The binder, a nanobody, covers a surface of strands and loops, edged by short helical stretches, on an IPExxxVDY family protein from Bacteroidota. That surface mixes hydrophobic side chains with acidic ones. All the structures and changes in binding described here come from computation, not from measurement.

The target sequence: MGGRQTMKTNFKIISFTELEFNGIELDLHNNYEFVYCKTEISAHQISLYFRKSNRDWAIHAAYQNLCFVLSNYTFLKQIDANPELIEDDFCLSGITFLDSDFRENNYGLMDRTLPNESDDIIFSFESDRVIRVNCETVTLIGDLINET

The starting nanobody: DVQLVESGGGLVQPGGSLRLSCAASGFTFSSVAMGWFRQAPGKEREFIGAINRSGNIIYYAISERGRFTISRDNSKNTLYLQMNSLRPEDTAVYYCAADDYPKRRSFRRIPYKYWGQGTLVTVSS

Structure prediction before any mutation:
């Protein structure tokens, strides 16, 4: 009896690329850039690393670095970046929750603030990269910029 | 000048199908994400779905998944919306929209920079 479970998160999705975290609204599409994904298969853990953009409009971003830690995954699907679009791999296209009944490639995404029972989390990128995970927890970790 | 021109609207019976087109000019079409929206009389504009610049990642409002299909042909600078199994509640003006590449925003929350004038779809028996 594999019970249906709901991922636990410490953030809310406001829109596909905007989150609320520790009372602060974060714009991951415009103010942050994806650095890399680390998959630790034996630990059933995936980490996604983002860094504050150097673009002029990102000067008020609250965190220098952000990391999503996805712990105890039971489902992982990755689609690699399209080589013709690799220069856009830094740019997050969306973060969504979607029920596990719709695990088809590249569509069916919806805007949901908090995960429902049996939802996956899906990270999609302007490079056509997709990382889709079902896990116990998704913990966002950030390092506040002290000079603000 | 950026222009988006929708076409393909019209009167159709319930259960029917329509294919809408959005012809784009004045910008590098293959560099921007595109979206479809609709507005029924007396209602707020509603998100239908969005498609990334390559056409390989497509977002739909969950209520429209399975009935509507978004695609694009970057060689023809054209965005498409295929609508099947149409219902009277699909009656609306349908709009295409284009994002602004240097300041990409979420497909849904942030207003798209460029909009077409719309094409009317009427589903009636």
């Amino acid at each position: 009896m594999g019970g249906r479970q709901t991922m636990k998160t410490n953030f809310k999705i406001i829109s596909f690329t905007e989150l609320e975290f520790n009372g602060i609204e974060l714009d991951l599409h415009n103010n942050y850039e994806f650095v890399y994904c680390k998959t630790e298969i034996s630990a059933h853990q995936i980490s996604l690393y983002f860094r504050k953009s150097n673009r002029d409009w990102a000067i008020h971003a609250a965190y220098q670095n952000l990391c999503f830690v996805l712990s105890n995954y039971t489902f992982l699907k990755q689609i690699d970046a399209n080589p013709e679009l690799i220069e856009d791999d830094f740019c997050l296209s969306g973060i969504t929750f979607l029920d596990s009944d719709f695990r088809e490639n590249n569509y069916g995404l919806m805007d949901r603030t908090l995960p429902n029972e049996s939802d996956d989390i899906i990270f999609s990128f302007e490079s056509d990269r997709v990382i889709r995970v079902n896990c116990e927890t998704v913990t966002l970790i950030g390092d506040l910029i002290n000079e603000t | 000048d950026v222009q988006l021109v929708e076409s393909g609207g019209g009167l159709v019976q319930p259960g029917g199908s329509l294919r809408l087109s959005c012809a784009a000019s004045g910008f590098t079409f293959s560099s921007v994400a595109m979206g479809w929206f609709r507005q029924a009389p007396g209602k707020e504009r509603e998100f239908i779905g969005a498609i990334n610049r390559s056409g390989n990642i497509i977002y739909y409002a969950i209520s429209e998944r399975g009935r509507f299909t978004i695609s694009r042909d970057n060689s023809k600078n054209t965005l498409y919306l295929q609508m099947n199994s149409l219902r009277p509640e699909d009656t609306a003006v349908y709009y295409c929209a284009a994002d602004d590449y240097p300041k990409r925003r979420s497909f849904r929350r942030i207003p798209y920079k460029y909009w077409g004038q719309g094409t009317l779809v009427t589903v009636s028996s």

Numbering is sequential along each chain, and all mutations are in the binder. At the start, Asn52, Ser54 and Asn56 of the binder's CDR2 loop hydrogen-bond to the target's Asp128, while arginines in CDR2 and CDR3 form salt bridges with other acidic residues.

What comes of changing Asn56 to Phe and Arg105 to Asn? The variant is superior to the start by the score and becomes the running best. Phe56 gives up the hydrogen bond to target Asp128 but still lies against it and reaches target Ile79, a plausible hydrophobic partner for the ring. In CDR3, Arg105 had a backbone hydrogen bond to target His29, whereas Asn105 only grazes target Asn30. Binder Arg109 also loses its salt bridge to target Glu25. Both mutations carry forward, their separate effects unknown.

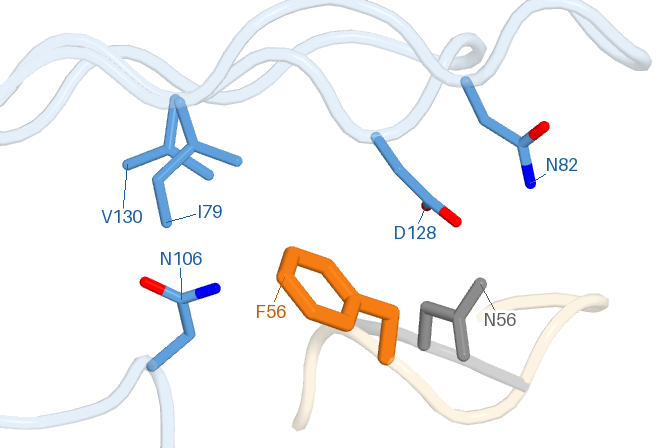
Asn56 to Phe, with the old side chain gray, the new one orange, and target residues including Ile79 and Asp128 blue. Each close-up shows one of several predicted models, with close polar atoms joined by dashes; the text goes by what most predictions agree on, which may be fewer bonds.

How does the design fare with Arg53 to Lys and Phe56 to Pro? By the model, it is far less likely to bind than the running best. No reliable pose emerges. Arg53 had paired with target Asp88 and bonded to the backbone of target Glu126. Lysine may not manage both, and proline may distort the loop while removing the ring's packing.

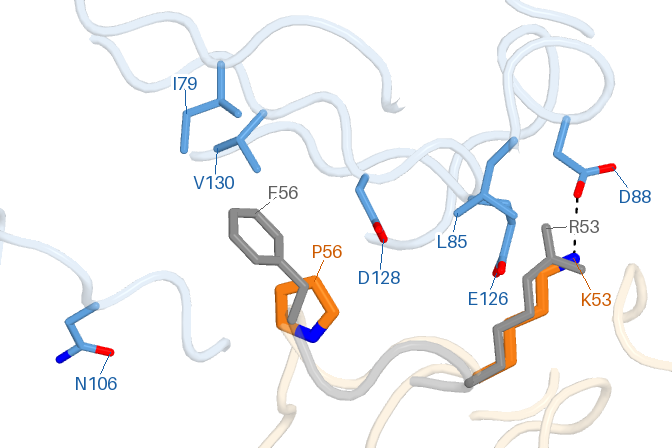
Arg53 to Lys and Phe56 to Pro, near target Ile79, Asp88, Glu126 and Asp128.

What about Asn52 to Ser with Ile57 to Tyr? This pair is inferior by the score. The shorter Ser52 loses the hydrogen bond to target Asp128. Ile57 rested on target Leu109 and Ser124; Tyr57 leaves Leu109, lies against target Ser124, Asp128 and Val130, and hydrogen-bonds to the target backbone. The added contacts do not explain the decline, though the lost ones might.

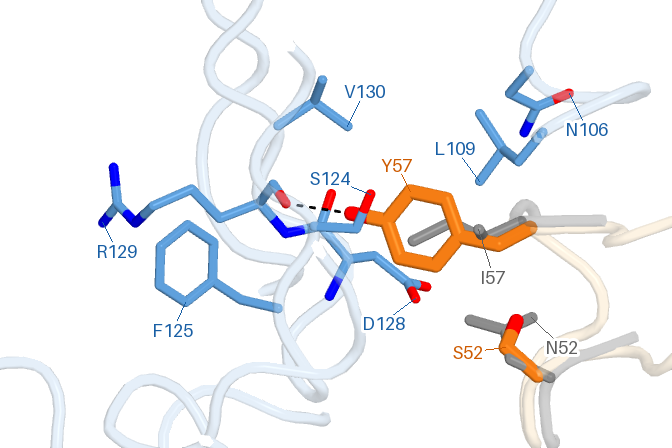
Asn52 to Ser and Ile57 to Tyr, near target Leu109, Ser124, Asp128 and Val130.

Where do Ser54 to His and Ser106 to Trp lead? Binding becomes much less likely, by the model, and the binder cannot be placed with confidence. Ser54 had hydrogen-bonded to target Asp128, and Ser106 in CDR3 brushed target His29. Either site may lack room for a ring.

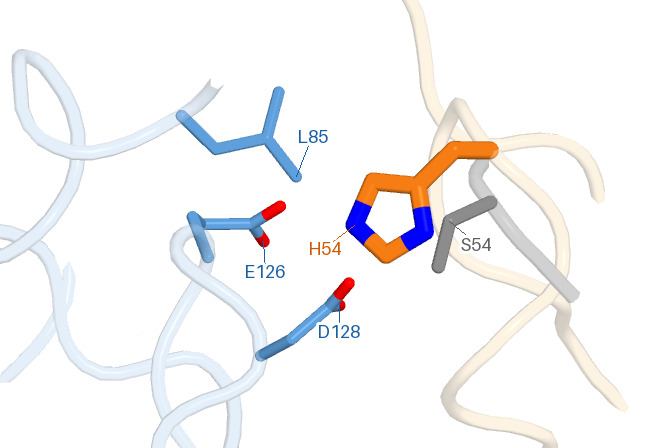
Ser54 to His, beside target Leu85, Glu126 and Asp128.

What follows from Phe56 to Tyr and Arg104 to Ser? By the score, the result is far inferior, with no dependable pose. Tyrosine adds a hydroxyl to the ring that met target Ile79. Serine removes a long CDR3 side chain that bonded to the backbone of target His29 and Asn30, touched Cys91 and paired with Glu33, albeit near the like charge of target Arg55. Either mutation could be responsible.

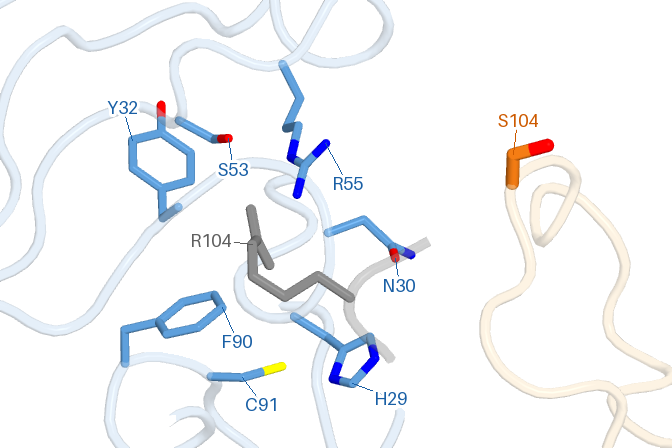
Arg104 to Ser, laid onto the earlier design's pose, near target His29, Asn30, Arg55 and Cys91.

How do Asn105 to Arg and Phe107 to Leu compare with the running best? The model finds binding about equally likely. Arg105 regains its backbone hydrogen bond to target His29, and Leu107 skims target Ser93 where Phe107 had no lasting contact. Binder Ile57 and Arg65 lose their packing against target Leu109 and Met110 respectively, perhaps offsetting those gains. Neither mutation is kept.

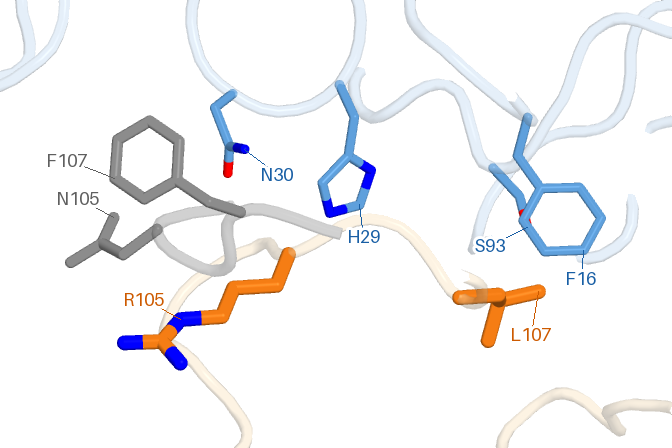
Asn105 to Arg and Phe107 to Leu, with the old binder laid onto the new pose, near target His29 and Ser93.

What is the effect of Arg104 to Leu and Arg108 to His? The variant is roughly level by the score and is not adopted. Leu104 trades arginine's polar network for light contact with target His29 and Asn30. Position 108 moves its faint contact from target Asn30 to Thr17 and Glu18, and binder Ile57 leaves target Leu109. Arg104's network thus seems less important than it looks.

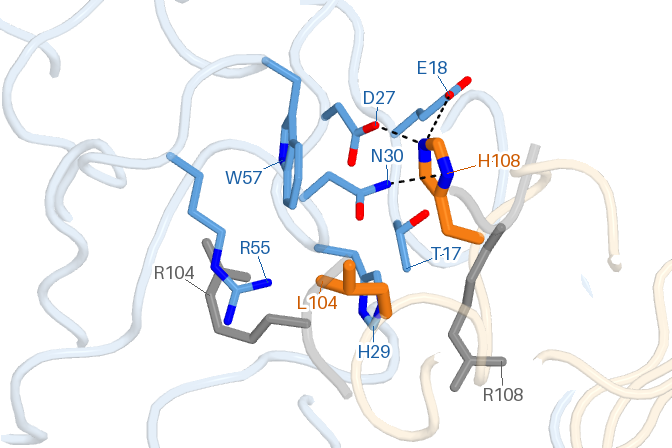
Arg104 to Leu and Arg108 to His, near target Thr17, Glu18, His29 and Asn30.

And Phe56 to Gln together with Arg104 to Tyr? This variant is less likely to bind, by the model. Gln56 stays against target Asp128 but loses Ile79. Tyr104 lies against target Arg55, Trp57 and Phe90, with a backbone hydrogen bond to His29, while binder Ile57 again leaves target Leu109. Lost hydrophobic packing in CDR2 may outweigh what the tyrosine adds.

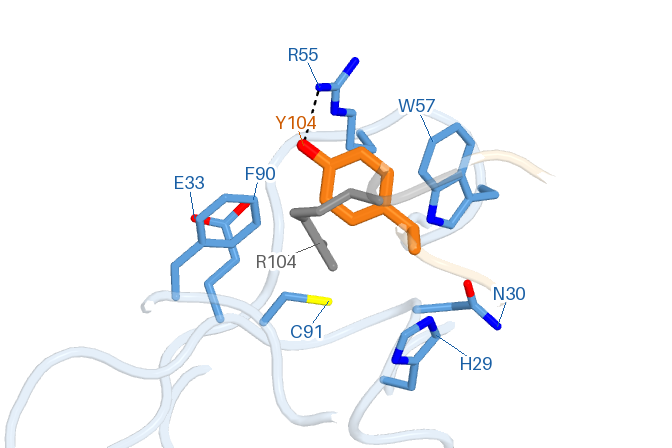
Arg104 to Tyr, among target His29, Arg55, Trp57 and Phe90.

What happens with Phe56 to Tyr and Ile57 to Tyr? The score marks the pair as greatly inferior. No trustworthy pose shows what replaces their packing on target Ile79, Asp128, Leu109 and Ser124. Both variants containing Tyr56 fare very poorly, which casts suspicion on its hydroxyl, but neither isolates it.

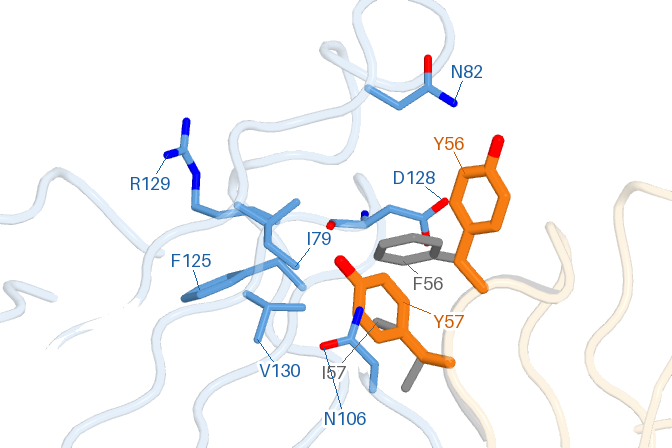
Phe56 to Tyr and Ile57 to Tyr, laid onto the earlier design's pose, near target Ile79, Asp128 and Val130.

How about Phe56 to His and Ile57 to Glu? The model makes this variant far less likely to bind, and leaves its placement uncertain. Hydrophobic side chains that met target Ile79 and Leu109 become polar, and the glutamate may also be repelled by target Asp128.

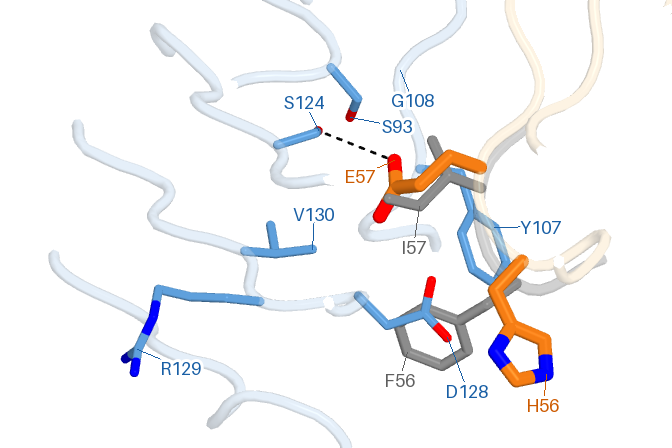
Phe56 to His and Ile57 to Glu, near target Tyr107, Ser124 and Asp128.

What do Asn52 to Ser and Ile58 to Thr bring? They give a design that is superior by the score, and both join Phe56 and Asn105 in the running best. Ser52 again gives up the hydrogen bond to target Asp128. Ile58 leaned on target Tyr107 and made a backbone-to-backbone hydrogen bond with Leu109; Thr58 makes such bonds with both. Binder Tyr60 gains another with target Asp111, while binder Phe56 and Tyr59 gain packing on target Tyr107 and Ser93 respectively. Threonine suits extended strands and may help the backbones pair, although neither mutation is tested alone.

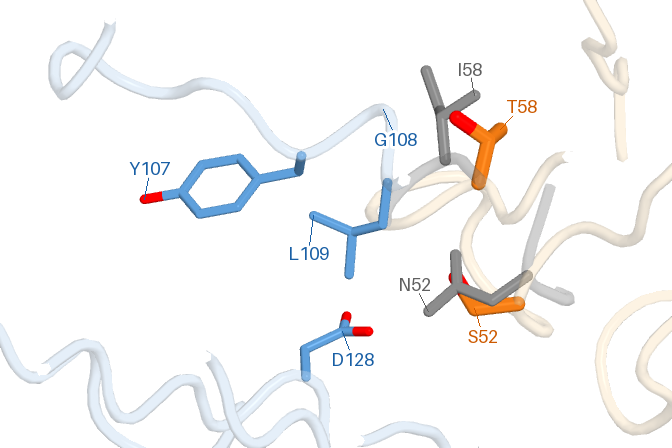
Asn52 to Ser and Ile58 to Thr, beside target Tyr107, Gly108, Leu109 and Asp128.

How does this design respond to Arg104 to Tyr and Phe107 to Gln? Its likelihood of binding hardly changes, by the model, so the running best stands. Arg104 now simply rests on target Trp57; Tyr104 keeps that contact and adds packing and a hydrogen bond with target Arg55. Position 107 remains marginal, near target Ser93. Binder Ile57 gains contact with target Tyr107, but binder Tyr60 loses target Met110.

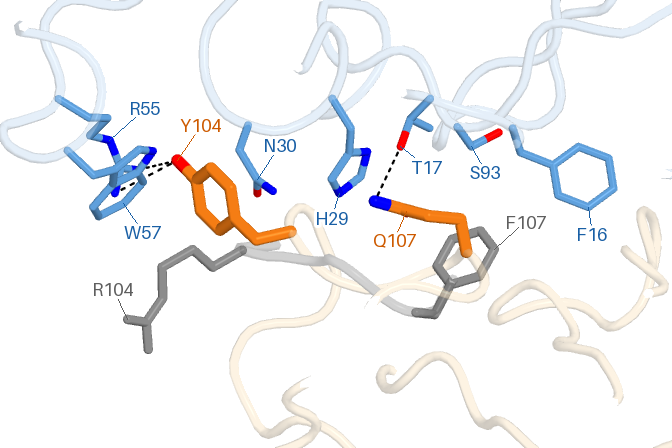
Arg104 to Tyr and Phe107 to Gln, near target Thr17, Arg55, Trp57 and Ser93.

What results from Pro102 to Tyr and Phe107 to Gln? By the score it is about a tie, and neither is kept. Position 102 makes no persistent contact either way, and Gln107 loses only a slight touch on target Ser93. Binder Arg65 gains packing on target Met110 but nears the like charge of target Arg112. Both mutated CDR3 sites appear peripheral.

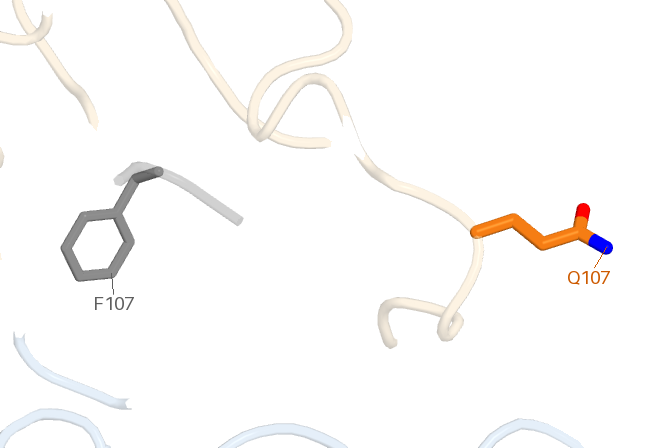
Phe107 to Gln, with the old binder laid onto the new pose and no target residue close enough to draw.

Where does Arg104 to Tyr with Arg108 to Ser leave the design? It is inferior to the running best by the score. Tyr104 again adds target Arg55 to the Trp57 contact, but Ser108 loses arginine's packing on target Ser15. Since Tyr104 is tolerated alongside Gln107, the short serine is the likelier cause, though unproven.

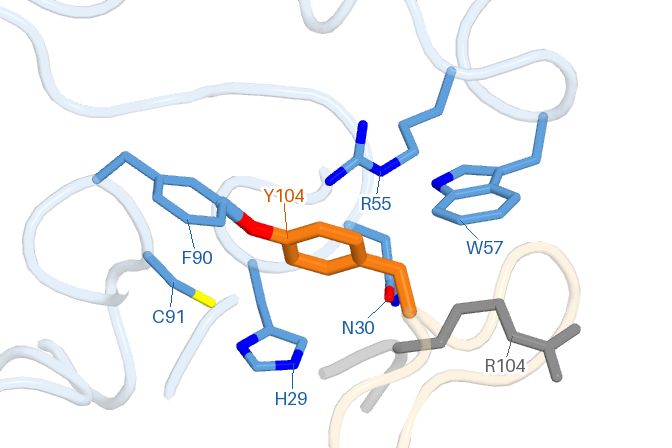
Arg104 to Tyr, with target residues including Arg55 and Trp57.

What does pairing Arg108 to Ser with Arg109 to Pro do? It makes binding less likely, by the model. Arg108's contact with target Ser15 and Arg109's salt bridge to target Glu18 both vanish. The pose shifts, and binder Arg65 replaces Tyr60 against target Met110. Lost reach, lost charge and proline's rigidity could each contribute.

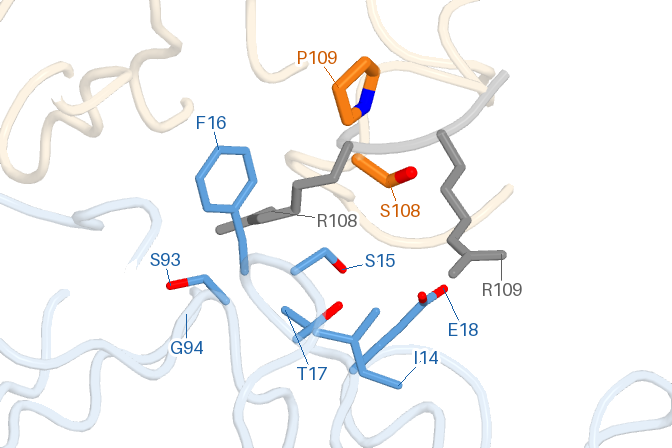
Arg108 to Ser and Arg109 to Pro, near target Ser15, Phe16 and Glu18.

The overall best design carries Asn52 to Ser, Asn56 to Phe, Ile58 to Thr and Arg105 to Asn. It is far superior to the start by the score, and its interface is predicted with moderate confidence.

Its sequence: DVQLVESGGGLVQPGGSLRLSCAASGFTFSSVAMGWFRQAPGKEREFIGAISRSGFITYYAISERGRFTISRDNSKNTLYLQMNSLRPEDTAVYYCAADDYPKRNSFRRIPYKYWGQGTLVTVSS

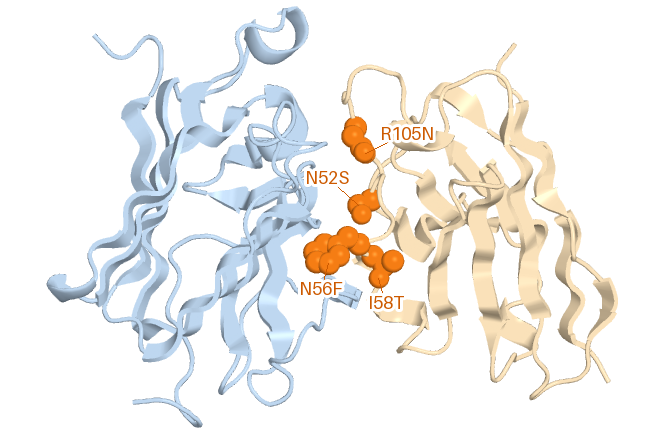
The whole final complex, with the target pale blue, the binder pale orange, and side chains that differ from the start as orange spheres.

The predictions favor a binder anchored by CDR2 and the adjoining framework. Binder Thr58 and Tyr60 pair their backbones with the target's Tyr107 to Asp111 stretch, while hydrophobic or aromatic side chains at binder positions 56, 57, 59 and 62 cover target Ile79, Leu109, Phe16 and Met110. The target's acidic residues take positive or small polar partners: binder Arg53 and Lys103 for Asp88, Arg109 for Glu18, and Ser54 for Asp128. Binder positions 102, 104, 105 and 107 appear more permissive.

Because mutations come in pairs, the cautions are inferences. The predictions favor keeping Phe56 and Ile57 over proline, tyrosine or other polar replacements, avoiding bulky rings at binder positions 54 and 106 together, and not cutting Arg108 and Arg109 back to side chains that no longer reach the target.